User: A glutamate on one helix of the target, the RelE toxin of an alphaproteobacterial toxin-antitoxin system, sits against a nanobody's CDR2 loop. How is it held?

Target: MEYTLCFSKTSLKNLVKIFANKRKVILEKLEQLRLDPYKTNNNIKKLIGYDAYRLRVGDYRVIYKINQGRLEILVINIDVRGEVYK

Starting nanobody: EVQLVESGGGLVQPGGSLRLSCAASGFTFSDYFMSWVRQAPGKGLEWIGRIGALGTEDYNPSLKSLVTISRDNSKNTLYLQMNSLRAEDTATYYCARVSYYNITNPNGFDIWGQGTTVTVSS

Reply: That is the target's Glu28, which hydrogen-bonds to the backbone of nanobody residues 53 to 56, numbering each chain sequentially. All structures and effects here are computed predictions, and real binding may differ.

User: Each variant alters the baseline, meaning the best nanobody so far. Categorise phenylalanine in place of Gly52 with alanine in place of Asp58: affinity-enhancing, reducing or neutral.

Reply: Strongly affinity-reducing, as predicted. Gly52 grazes target Glu28, and Asp58 pairs with target Arg34. The variant has no reliable placement. A ring may crowd the loop, but this pair alone cannot assign blame.

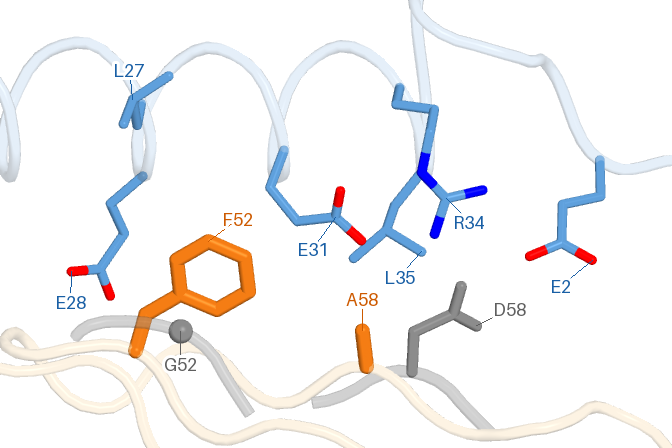
Phenylalanine at 52 and alanine at 58 near target Glu28, Glu31 and Arg34, with old side chains gray, new ones orange and target residues blue. In every panel, a dashed line is a polar contact in that particular model; a bond that most other predictions lack is treated as absent in the text.

User: Does tyrosine in place of Thr104 improve complementarity?

Reply: No, predicted binding is about unchanged. In CDR3, Thr104 hydrogen-bonds to the backbone of target Leu5 and lies along Leu5, Cys6 and Phe7. Tyrosine keeps only Cys6, so the contacts don't explain the tie.

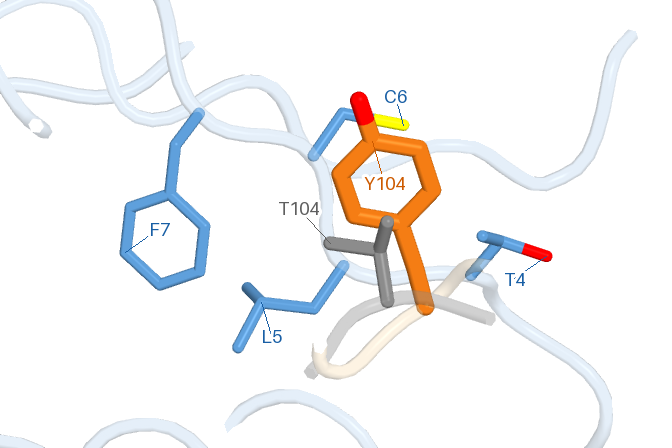
Tyrosine at 104 beside target Leu5, Cys6 and Phe7.

User: Would alanine in place of Asp58, alone, be preferred over the baseline?

Reply: Yes, it is predicted to bind better and is carried forward. Aspartate forms a salt bridge with target Arg34 but sits near the target's Glu2 and Glu31. Alanine hardly reaches this surface, so relief from repulsion probably outweighs the lost bridge. This also implicates Phe52 in the earlier loss.

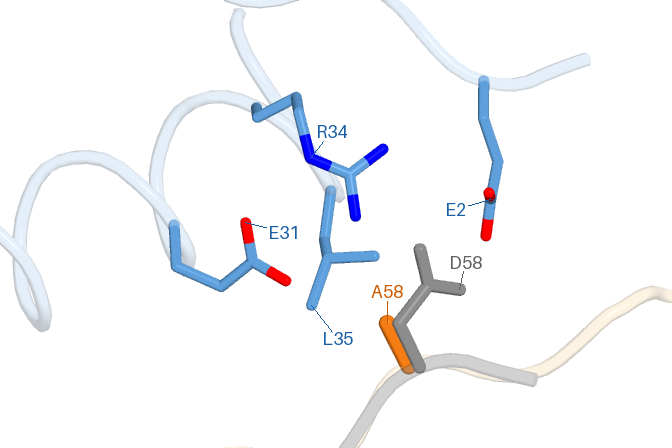
Alanine at 58 with target Glu2, Glu31, Arg34 and Leu35.

User: Does asparagine in place of Leu54 weaken binding?

Reply: Yes, sharply, in the prediction. Leucine rests against target Val25 and Glu28, while the variant finds no convincing pose. A polar amide probably suits that nonpolar contact poorly.

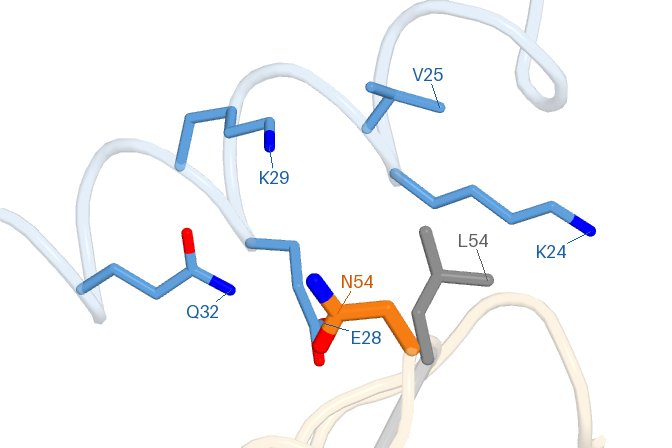
Asparagine at 54, overlaid on the baseline pose, near target Val25 and Glu28.

User: Assume phenylalanine in place of Ala53. Is binding predicted to drop?

Reply: Yes, it is predicted to drop steeply. The ring keeps alanine's contacts with target Lys24 and Glu28 and adds Leu27. However, nanobody Phe33 loses target Leu27 and nanobody Tyr100 loses target Arg23, suggesting that the bulk displaces its neighbours.

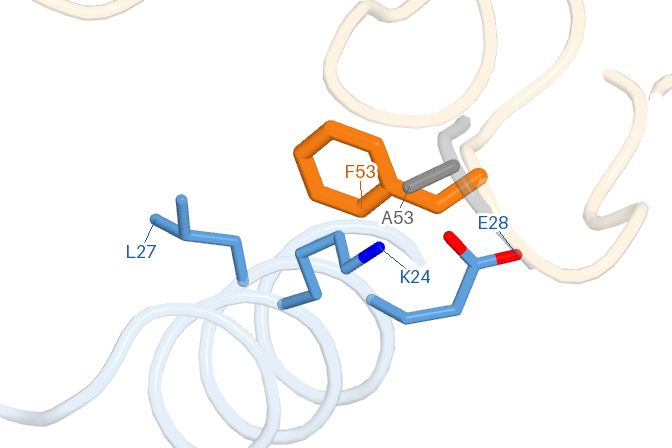
Phenylalanine at 53 with target Lys24, Leu27 and Glu28.

User: How would you categorise valine in place of Tyr100 with isoleucine in place of Tyr101?

Reply: Affinity-enhancing, by prediction, and both join the baseline. Position 100 trades target Arg23 for Leu15 while keeping Leu27. Position 101 loosens its contact with target Val16, and nanobody Asp31 gains target Ala20. Smaller aliphatic side chains may fit this leucine-rich surface better, though neither replacement can be credited separately.

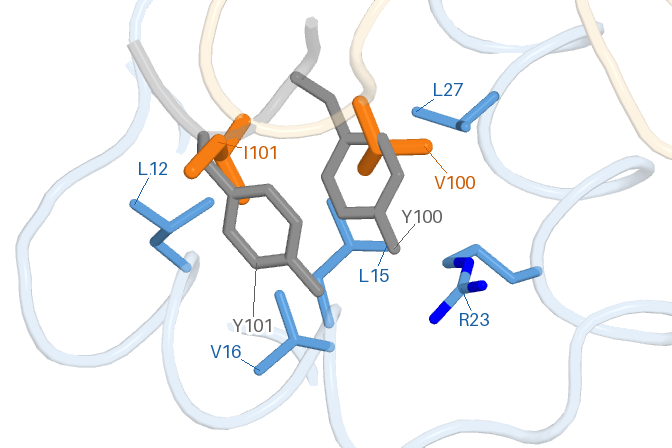
Valine at 100 and isoleucine at 101 near target Leu12, Leu15, Val16, Arg23 and Leu27.

User: Does valine in place of Arg50 improve complementarity?

Reply: No, modelled binding worsens greatly. Arginine forms a salt bridge with target Glu31, despite the target's Arg34 nearby. With valine the complex is uncertain, plausibly because it lacks both reach and charge.

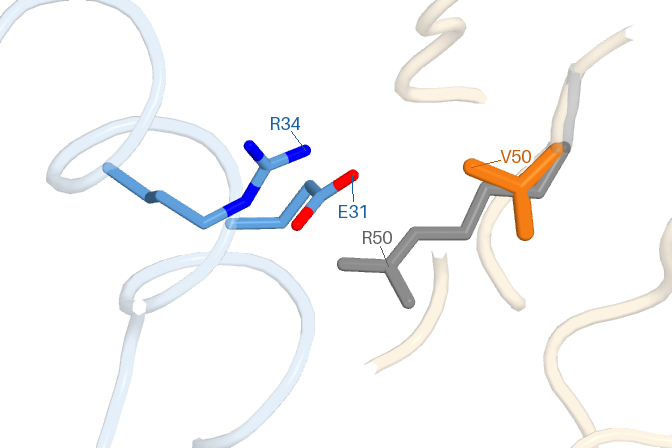
Valine at 50, overlaid on the baseline pose, with target Glu31 and Arg34.

User: Would valine in place of Phe33 be preferred?

Reply: No, the baseline is expected to bind far better. This CDR1 ring spans target Leu27, Glu28 and Glu31. Valine is probably too small to cover them, and no dependable pose emerges.

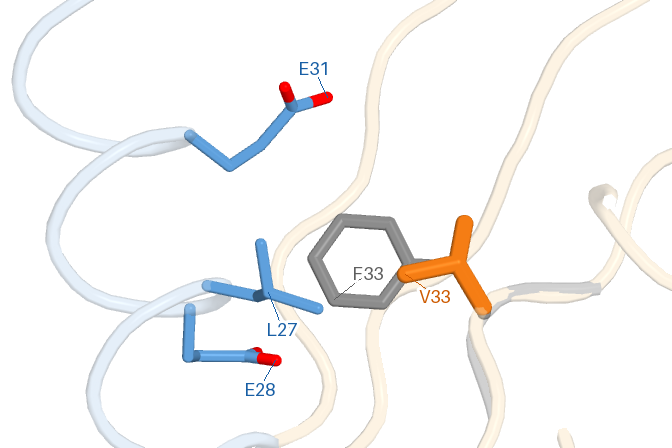
Valine at 33, overlaid on the baseline pose, facing target Leu27, Glu28 and Glu31.

User: Does leucine in place of Ala53 weaken binding?

Reply: Yes, predicted binding falls heavily. Alanine fits against target Lys24, while the leucine variant cannot be placed with confidence. Together with the phenylalanine result, this suggests room for only a small side chain.

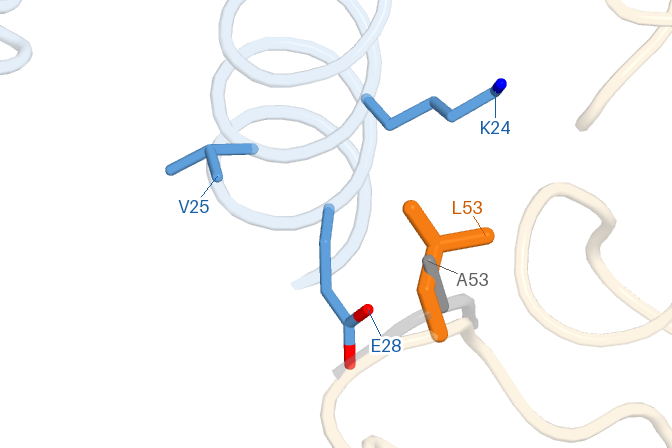
Leucine at 53 near target Lys24, Val25 and Glu28.

User: Suppose serine stands in place of Thr56. Is binding predicted to drop?

Reply: Yes, a large drop is predicted. Threonine hydrogen-bonds to target Glu28 and Gln32 and presses against both, plus Glu31. Serine retains a hydroxyl, yet its pose is doubtful, so threonine's methyl may supply packing or orient that hydroxyl.

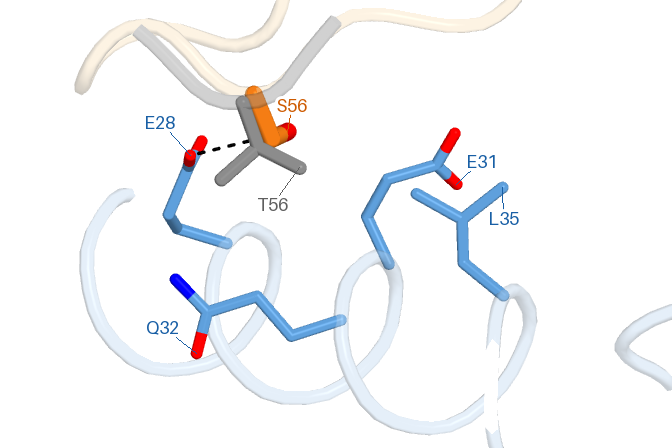
Serine at 56 with target Glu28, Glu31 and Gln32.

User: Categorise lysine in place of Asp31.

Reply: Strongly affinity-reducing, as computed. Aspartate touches target Ala20 and forms a salt bridge with Lys24. The variant has no trustworthy pose, possibly because two positive charges would face each other.

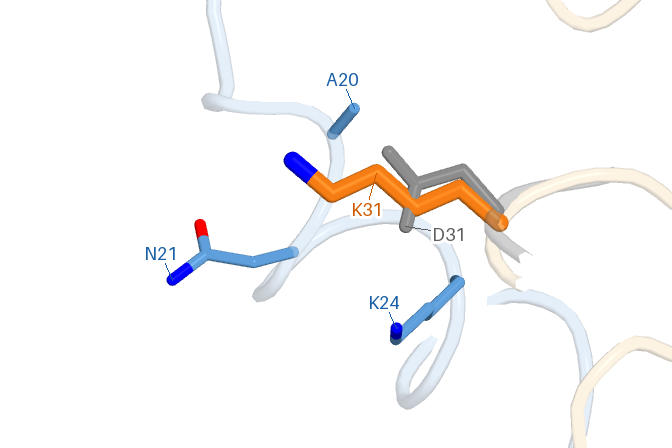
Lysine at 31, overlaid on the baseline pose, near target Ala20, Asn21 and Lys24.

User: Does lysine in place of Gly52 improve the fit?

Reply: No, expected binding is much worse. Glycine just brushes target Glu28, and lysine leaves the pose unresolved despite offering an opposite charge. As with phenylalanine here, lack of space is a likely cause.

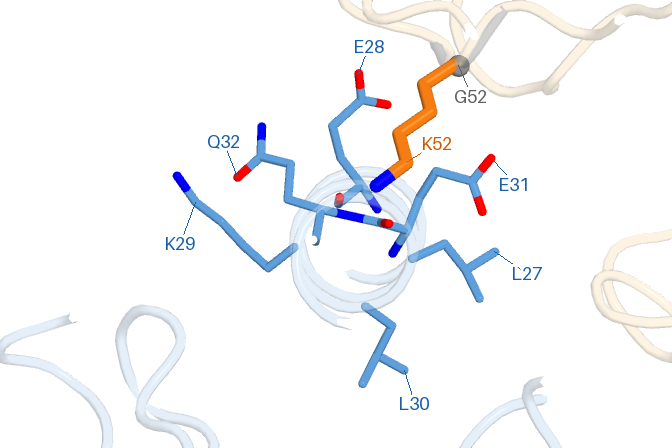
Lysine at 52, overlaid on the baseline pose, near target Leu27, Glu28 and Glu31.

User: Would alanine in place of Asp31 with tyrosine in place of Phe33 be preferred?

Reply: No, the baseline is predicted to bind far better. Alanine removes the charge paired with target Lys24, and tyrosine adds a hydroxyl to the ring lying over target Leu27, Glu28 and Glu31. No reliable complex results, and either replacement could be responsible.

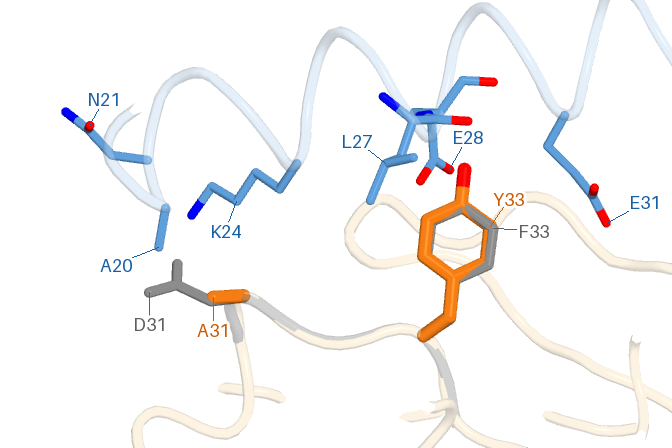
Alanine at 31 and tyrosine at 33, overlaid on the baseline pose, with target Lys24, Leu27, Glu28 and Glu31.

User: Does phenylalanine in place of Ile103 weaken binding?

Reply: No, it strengthens predicted binding and enters the baseline. Isoleucine at this stage contacts only target Phe7, whereas the ring reaches Leu5, Phe7 and Leu27. It appears to fill this hydrophobic patch better, although nanobody Val100 gives up target Leu27.

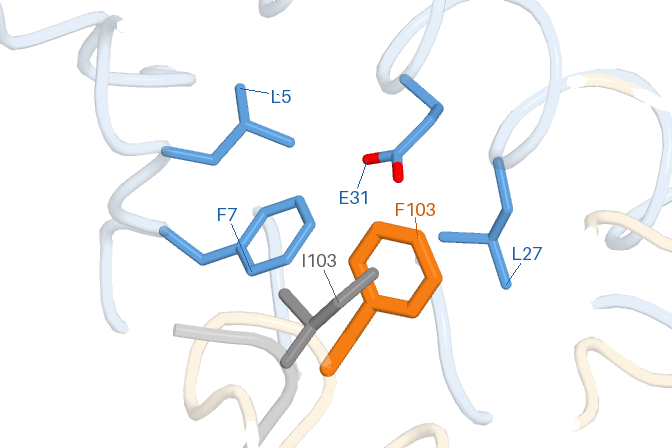
Phenylalanine at 103 with target Leu5, Phe7 and Leu27.

User: Assume isoleucine in place of Phe103 and serine in place of Thr104. Is binding predicted to drop?

Reply: Yes, it is predicted to drop. Position 103 loses target Leu5, while position 104 loses target Phe7 but gains a hydrogen bond to the Leu5 backbone. Nanobody Asp31 and Val100 also lose packing. Removing the ring probably contributes, given the previous variant, but serine's share is unclear.

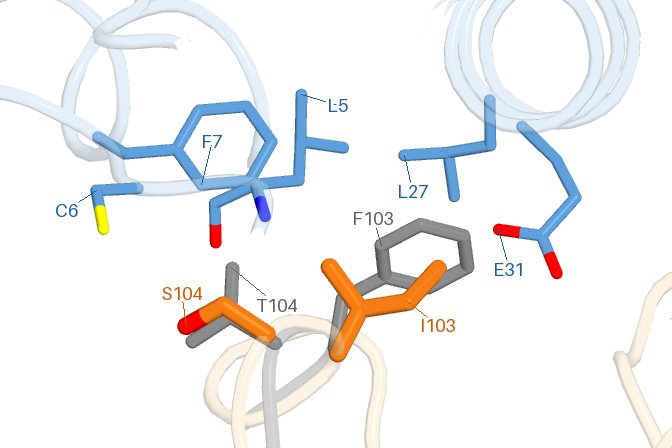
Isoleucine at 103 and serine at 104 near target Leu5, Phe7 and Leu27.

User: Categorise aspartate in place of Ser30 with alanine in place of Thr56.

Reply: Strongly affinity-reducing in the prediction. Position 30 only skims target Lys24 either way. Alanine keeps the backbone bond to target Glu28 but loses the side-chain bonds to Glu28 and Gln32, and nanobody Val100 loses target Leu15. The contacts point toward position 56, though its effect is not isolated.

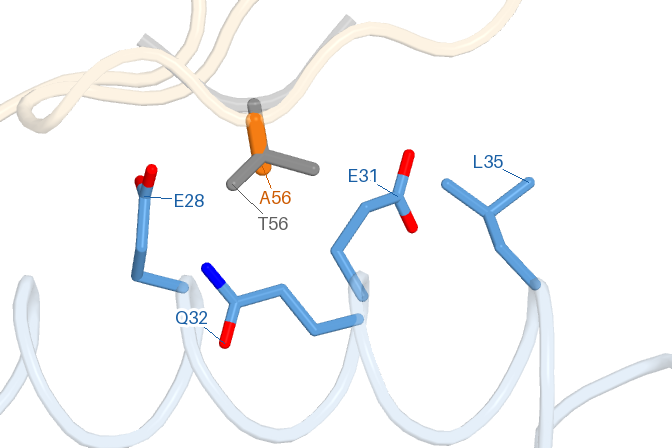
Alanine at 56 with target Glu28, Glu31 and Gln32.

User: Does methionine in place of Tyr32 improve complementarity?

Reply: No, computed binding stays about level, so tyrosine remains. It lightly touches target Ala20 and Arg23, and methionine makes no lasting contact, suggesting there is little to lose.

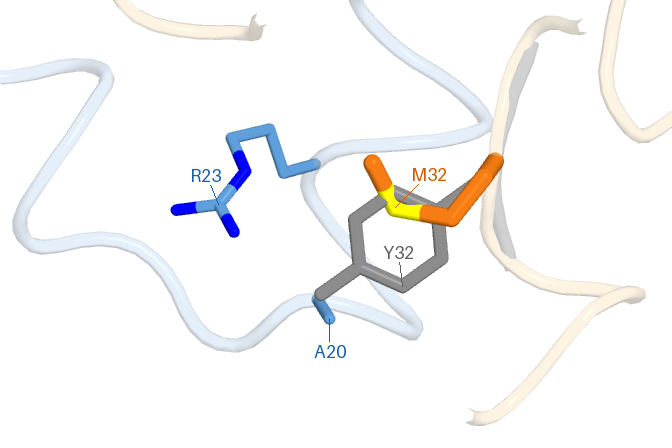
Methionine at 32 near target Ala20 and Arg23.

User: Which design is best overall, and what does this target want?

Reply: The nanobody carrying Ala58, Val100, Ile101 and Phe103 has a confidently modelled interface and is predicted to bind far better than the start.

Final nanobody: EVQLVESGGGLVQPGGSLRLSCAASGFTFSDYFMSWVRQAPGKGLEWIGRIGALGTEAYNPSLKSLVTISRDNSKNTLYLQMNSLRAEDTATYYCARVSVINFTNPNGFDIWGQGTTVTVSS

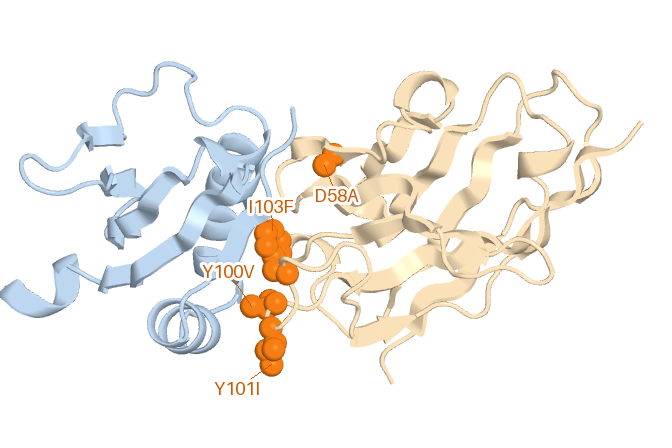
The whole final complex, with the target pale blue, the nanobody pale orange and side chains that differ from the start as orange spheres.

The predictions favor a close-fitting CDR2 around target Glu28: tiny Gly52 and Ala53, nonpolar Leu54, and Thr56 with both its hydroxyl and methyl. Alongside, they favor the nanobody's Phe33 across the helix, Asp31 opposite target Lys24, and Arg50 opposite target Glu31. In CDR3 they favor an aromatic ring at 103 against target Leu5, Phe7 and Leu27, and the aliphatic pair at 100 and 101. Nanobody positions 32 and 104 each tolerate the single replacement tried alone.

On the nanobody, they argue against bulk at 52 or 53, a polar amide at 54, smaller side chains at 33, 50 or 56, a positive charge at 31, and a negative charge at 58.